Designing a minibinder against MPT63

This site on MPT63, an immunogenic protein of Mycobacterium tuberculosis, posed a problem of mixed chemistry. Built mostly from loops, it set polar side chains and backbone groups beside a tryptophan and a methionine. A binder had to cover the greasy parts without leaving buried polar groups unpaired.

Target sequence: AYPITGKLGSELTMTDTVGQVVLGWKVSDLKSSTAVIPGYPVAGQVWEATATVNAIRGSVTPAVSQFNARTADGINYRVLWQAAGPDTISGATIPQGEQSTGKIYFDVTGPSPTIVAMNNGMEDLLIWEP

Starting binder, 76 residues: SLFDEAERILKKFKKYKNAVEIILDGLRFIRDNKKYGLINQPYLYTLSVFNATKDPEGKEVFKKILKIIEKIKEQN

Predicted starting complex, target first:
């Protein structure tokens, strides 16, 4: 049952809706960033984390748009999937048994986040906390 | 345009306002910046909302949006 919660740096496992695809996500190194995102008007301070997606069963197309940075008291900052580039987790499909590592970026417009969460638009799926 | 059709459908829909806003913002970014190579991200977000929605009305709306995004992807 979701959400599955773990420490930053740990791999958390999820399935697709039909249970045929199994993937792992690891998220670490949540911190402020000096990255510049051309063409996107960042409202606050850019933050980053390092993510690894692991295609455990089946092929995986990563849904980077599901990530949020979050404060301990529940303020969410959306992922900047618009920052896609050579250093970021891409939306490219990953074959079974392979993994991909890259940055994810956030537009932090308030207090510093300490949590990363994946949310499907209705509920949290995975939560990484200190 | 296909973007206008998606916006019209989403703006008529009175439920799931936060998810609708995220989808609209994503599609507007793609259209306004001509960043069609990134269309997969609004698609995947909409797909996740579609799969999570249990309400038949919501499912039908998000299904229509997915089809429109697929057409945008095919044209670009």
């Amino acid at each position: 049952a979701y959400p599955i919660t773990g420490k930053l740096g740990s791999e958390l496992t999820m399935t697709d809706t039909v249970g045929q695809v199994v993937l792992g996500w690891k998220v670490s190194d949540l911190k402020s960033s000096t990255a510049v995102i051309p063409g996107y008007p960042v409202a606050g301070q850019v933050w980053e984390a390092t993510a690894t997606v692991n295609a455990i069963r089946g092929s995986v197309t990563p849904a980077v748009s599901q990530f949020n940075a979050r404060t301990a008291d529940g303020i969410n900052y959306r992922v900047l999937w618009q920052a896609a580039g050579p250093d970021t987790i891409s939306g490219a499909t990953i074959p079974q048994g392979e993994q991909s590592t890259g940055k994810i970026y956030f537009d932090v417009t308030g207090p510093s986040p300490t949590i990363v969460a994946m949310n499907n638009g209705m509920e949290d799926l995975l939560i990484w906390e200190p | 345009s296909l973007f206008d059709e998606a916006e019209r459908i989403l703006k008529k829909f009175k439920k799931y306002k936060n998810a609708v806003e995220i989808i609209l913002d994503g599609l507007r970014f793609i259209r306004d910046n001509k960043k069609y190579g990134l269309i997969n991200q609004p698609y995947l977000y909409t797909l996740s909302v579609f799969n999570a929605t249990k309400d038949p009305e919501g499912k039908e709306v998000f299904k229509k949006i997915l089809k429109i995004i697929e057409k945008i992807k095919e044209q670009n």

All structures and outcomes here were computed rather than measured, and real binding may differ. Each variant was made from the best design so far, called the reference. Residues belong to the binder unless marked as the target's.

The first variant was G37F+Y45F+V49T, all in helix 3. G37 had no steady contact, Y45 lay against target S65 and G121, and V49 shared a backbone hydrogen bond with target N120. Predicted binding went up, and this became the reference. F45 added target Q66 and N120, while T49 bonded to the N120 backbone and touched target M122. F37 found no partner. Threonine's hydroxyl plausibly suited this polar loop, though no swap was tested alone.

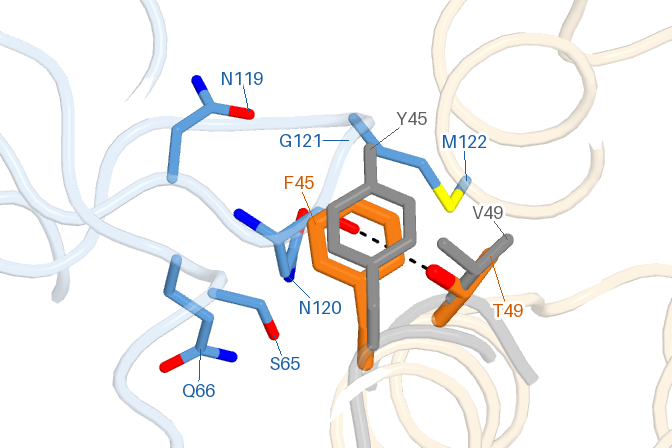
Y45F+V49T near target S65, Q66 and N119 to M122, with old side chains gray, new ones orange and target residues blue. Each close-up shows one of several predicted models, with close polar atoms joined by dashes; the text goes by what most predictions agree on, which may be fewer bonds.

In K15G+D25E+P42W+L47E, only P42 of helix 3 had held a contact, with target W81. Predicted affinity stayed near baseline, and the reference was kept. W42 reached target S65 as well as W81, and S48 gained hydrogen bonds to target N120. Losses elsewhere, including I30 against target W81, may have offset this.

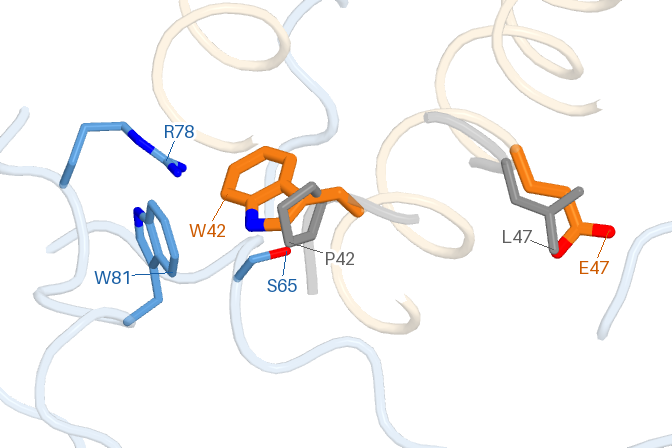
P42W+L47E with target S65, R78 and W81.

I9L+Y16N+N51K changed a noncontacting helix 1 residue, loop residue Y16 on target M122, and helix 3 residue N51 on target T17. The model rated the interface about equal, so the reference stood. N16 still met target M122, and K51 traded its contact for a salt bridge to target D16, suggesting some latitude at both positions.

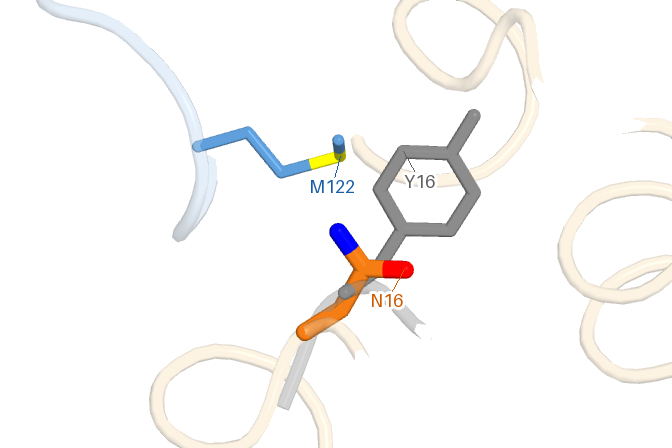
Y16N beside target M122.

Before N18E+L24Y+P42W, N18 in helix 2 bonded to the target G121 backbone, L24 had no partner, and P42 rested on target W81. With these swaps, the binder was predicted to slightly outbind the reference, and replaced it. E18 only grazed target G121, but W42 spanned target S65 and W81, and S48 again bonded to target N120. The broad indole may have helped, although the same swap had brought no net gain in other company.

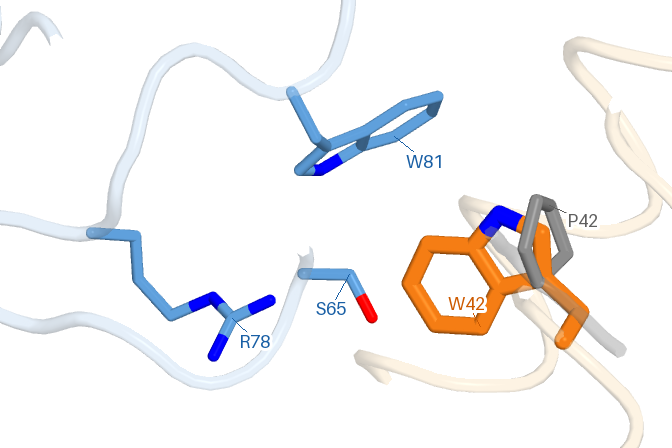
P42W with target S65, R78 and W81.

I22W+N40H+W42Q altered helix 2 residue I22 on target R78, N40 at the edge of target T61, and W42 on target S65 and W81. Computed affinity was similar, leaving the reference unchanged. Q42 only brushed target W81, while W22 extended to target N119 and G121. Packing gained in one place perhaps repaid packing lost in another.

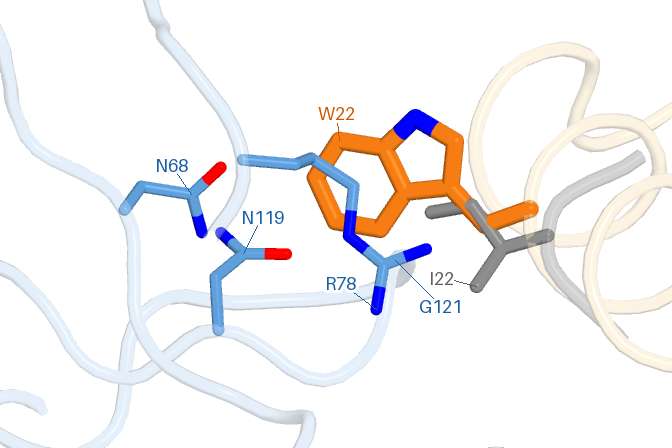
I22W with target N68, R78, N119 and G121.

Next came E18Q+A19H+I22A+Q41F. E18 had skimmed target G121, A19 had nestled against target G121 and M122, I22 had met target R78, and Q41 in helix 3 had bonded to the backbone of target P62 and V64. Predicted binding fell sharply, and the binder could not be placed reliably. Phenylalanine cannot replace glutamine's hydrogen bonds, which was one possible cause.

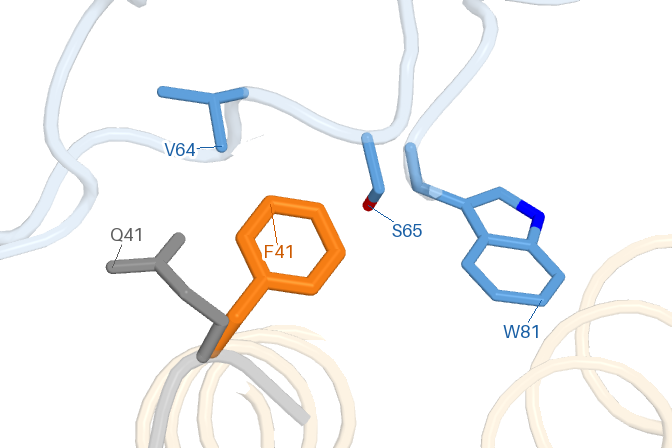
Q41F near target V64, S65 and W81, with the old binder laid onto the new pose.

A19T+T49V+A52F changed residues surrounding target M122. A19 had also touched target G121, T49 target N120, and A52 target E123. Against the reference, modelled affinity dropped steeply. V49 lacked the hydroxyl bond, S48 lost part of its hold on target N120, and F52 spread as far as target Y2 and L125. The added bulk apparently could not replace a close polar fit.

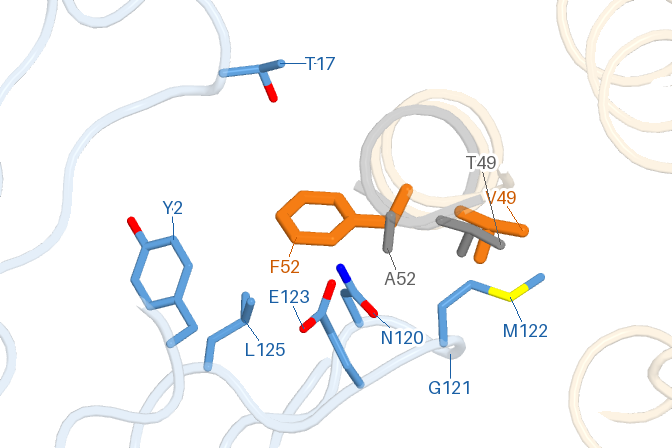
A52F+T49V with target Y2, N120, M122, E123 and L125.

In I22L+Q41W+S48Q, I22 had leaned on target R78, Q41 had bonded to the backbone of target P62 and V64, and S48 in helix 3 to target Q66 and N120. The model indicated a much weaker interface and gave no trustworthy arrangement. Enlarging both hydrogen-bonding residues may have spoiled the seating of helix 3.

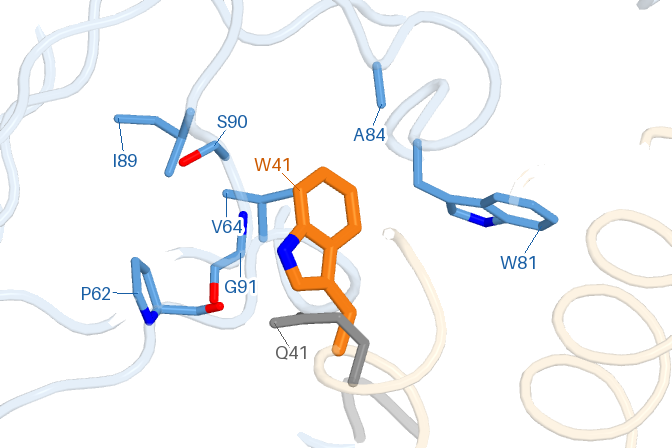
Q41W with target P62, V64, W81 and G91.

G26L+F29T+F45Q+L47S replaced G26, barely reaching target W81; F29 in helix 2, on target W81 and Q82; F45, on target S65, Q66 and N120; and the noncontacting L47. The resulting binder was predicted to fall far short of the reference. Q45 bonded to target Q66 and N120, and E21 and D25 formed salt bridges with target R78, but Q41 lost its bonds to the target backbone. New polar pairs seemingly did not compensate for those bonds and the missing aromatic rings.

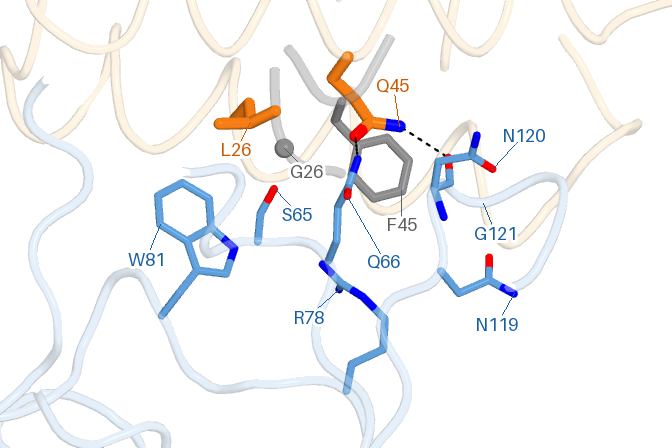
F45Q+G26L with target S65, Q66, R78, W81 and N120.

W42P+F45Y+N51L acted on helix 3, where W42 had covered target S65 and W81, F45 had met target S65, Q66 and N120, and N51 had bonded to target T17. Expected affinity was far lower, with no dependable pose to explain it. Since P42 and Y45 had both sat in the starting interface, suspicion fell on L51 or the combination.

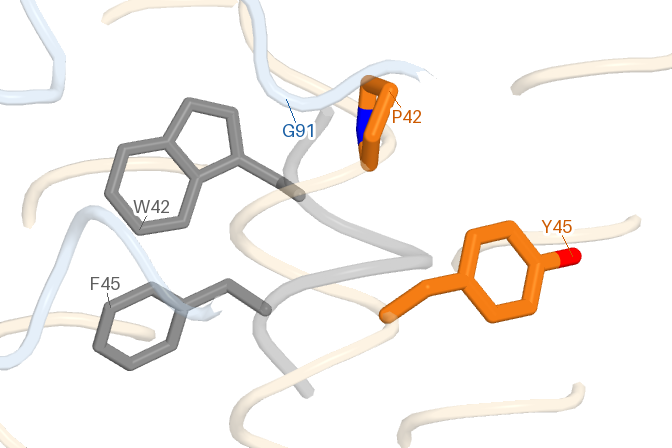
F45Y+W42P with target G91, the old binder laid onto the new pose.

Before Y16F+K34D+W42P+T49A, Y16 touched target M122, loop residue K34 had no partner, W42 lay on target S65 and W81, and T49 bonded to target N120. Predicted binding went down heavily. F16 kept its contact, but P42 held only target W81, and A49 scarcely reached target N120 and M122. Removing both indole and hydroxyl probably loosened helix 3's grip.

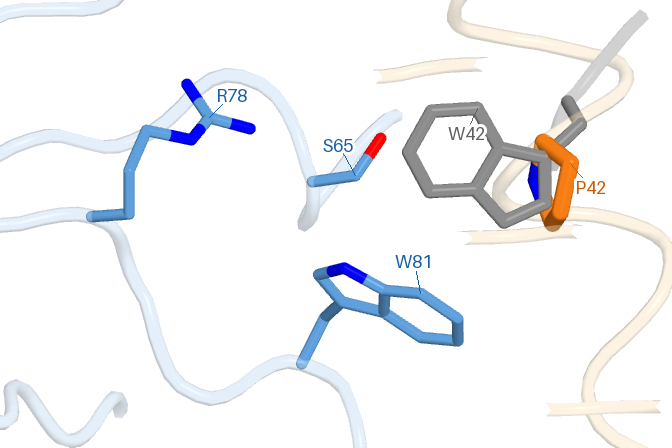
W42P with target S65, R78 and W81.

I22Q+S48Q+A52Y changed I22 on target R78, S48 on target Q66 and N120, and A52 on target M122 and E123. Computed affinity sank far below baseline. Q22 kept its partner, Q48 bonded only to target Q66, and Y52 shifted to target E123 and L125. Larger side chains at 48 and 52 likely fitted poorly against this loop.

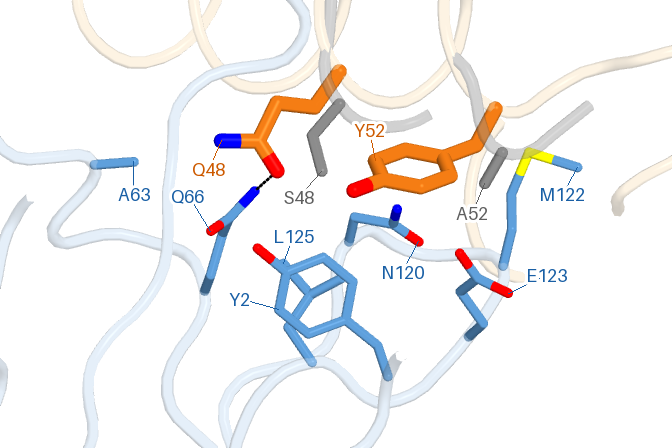
S48Q+A52Y with target Q66, N120, M122, E123 and L125.

In Y16L+E18D+D25V, Y16 had rested on target M122, while E18 and D25 had grazed target G121 and W81, respectively. The model judged the interface greatly weakened. The new residues made much the same contacts, leaving the size of the drop unexplained, though A19 left target M122, S48 packed less against target N120, and N51 lost its bond to target T17.

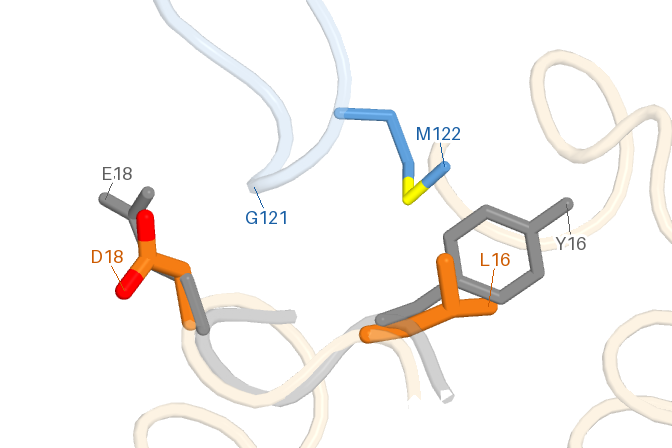
Y16L+E18D beside target G121 and M122.

F3Y+E18N+T49A involved noncontacting F3 in helix 1, E18 at the fringe of target G121, and T49 on target N120 and M122. With these swaps, the binder was expected to underperform the reference. A49 made only faint contact, and N51 again lost its bond to target T17. The missing hydroxyl was a plausible cause, consistent with the other replacements of T49.

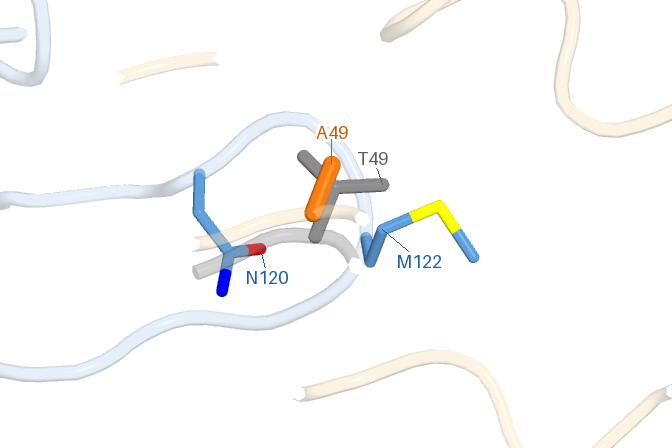
T49A beside target N120 and M122.

E7L+K34D+K64R+E74K changed residues in helix 1, a loop and helix 4, none in steady contact with the target. Predicted affinity was higher, and this became the reference. The new side chains also lacked steady contacts, although Q41 gained a bond to the target S65 backbone. An indirect effect on fold or charge was possible, but the contacts did not establish one.

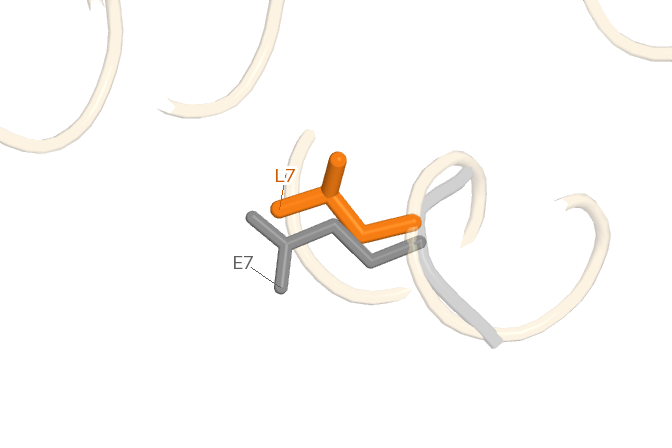
E7L, with no target residue close enough to draw.

That variant was the best overall, with far better predicted binding than the start. It carried E7L+N18E+L24Y+K34D+G37F+P42W+Y45F+V49T+K64R+E74K.

Final sequence: SLFDEALRILKKFKKYKEAVEIIYDGLRFIRDNDKYFLINQWYLFTLSTFNATKDPEGKEVFKRILKIIEKIKKQN

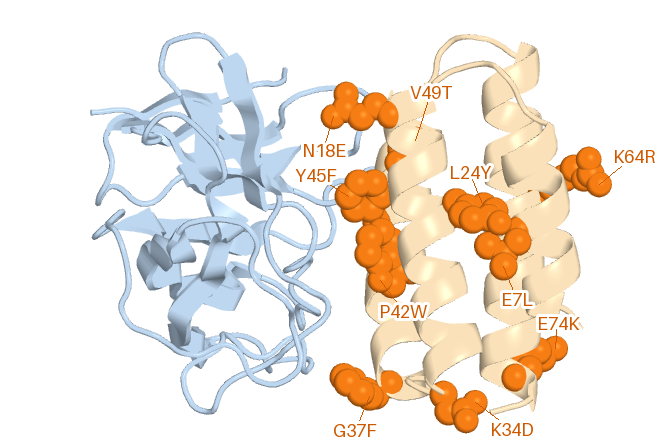
The final complex, with the target pale blue, the binder pale orange and side chains changed from the start as orange spheres.

The predictions favored an interface carried by helix 3, although grouped swaps left each preference an inference. Its polar anchors were glutamine at 41 for the backbone of target P62, V64 and S65, serine at 48 for target Q66 and N120, and threonine at 49 for the target N120 backbone. Around them, the favored packing placed F45 over target S65 and Q66, L44 on target T61 and A63, F29 and the more replaceable W42 on target W81, and small alanines at 19 and 52 beside target M122. The predictions argued against aromatics at 41, added bulk at 19, 48 or 52, losing the hydroxyl at 49, and removing the rings at 29 and 45 together.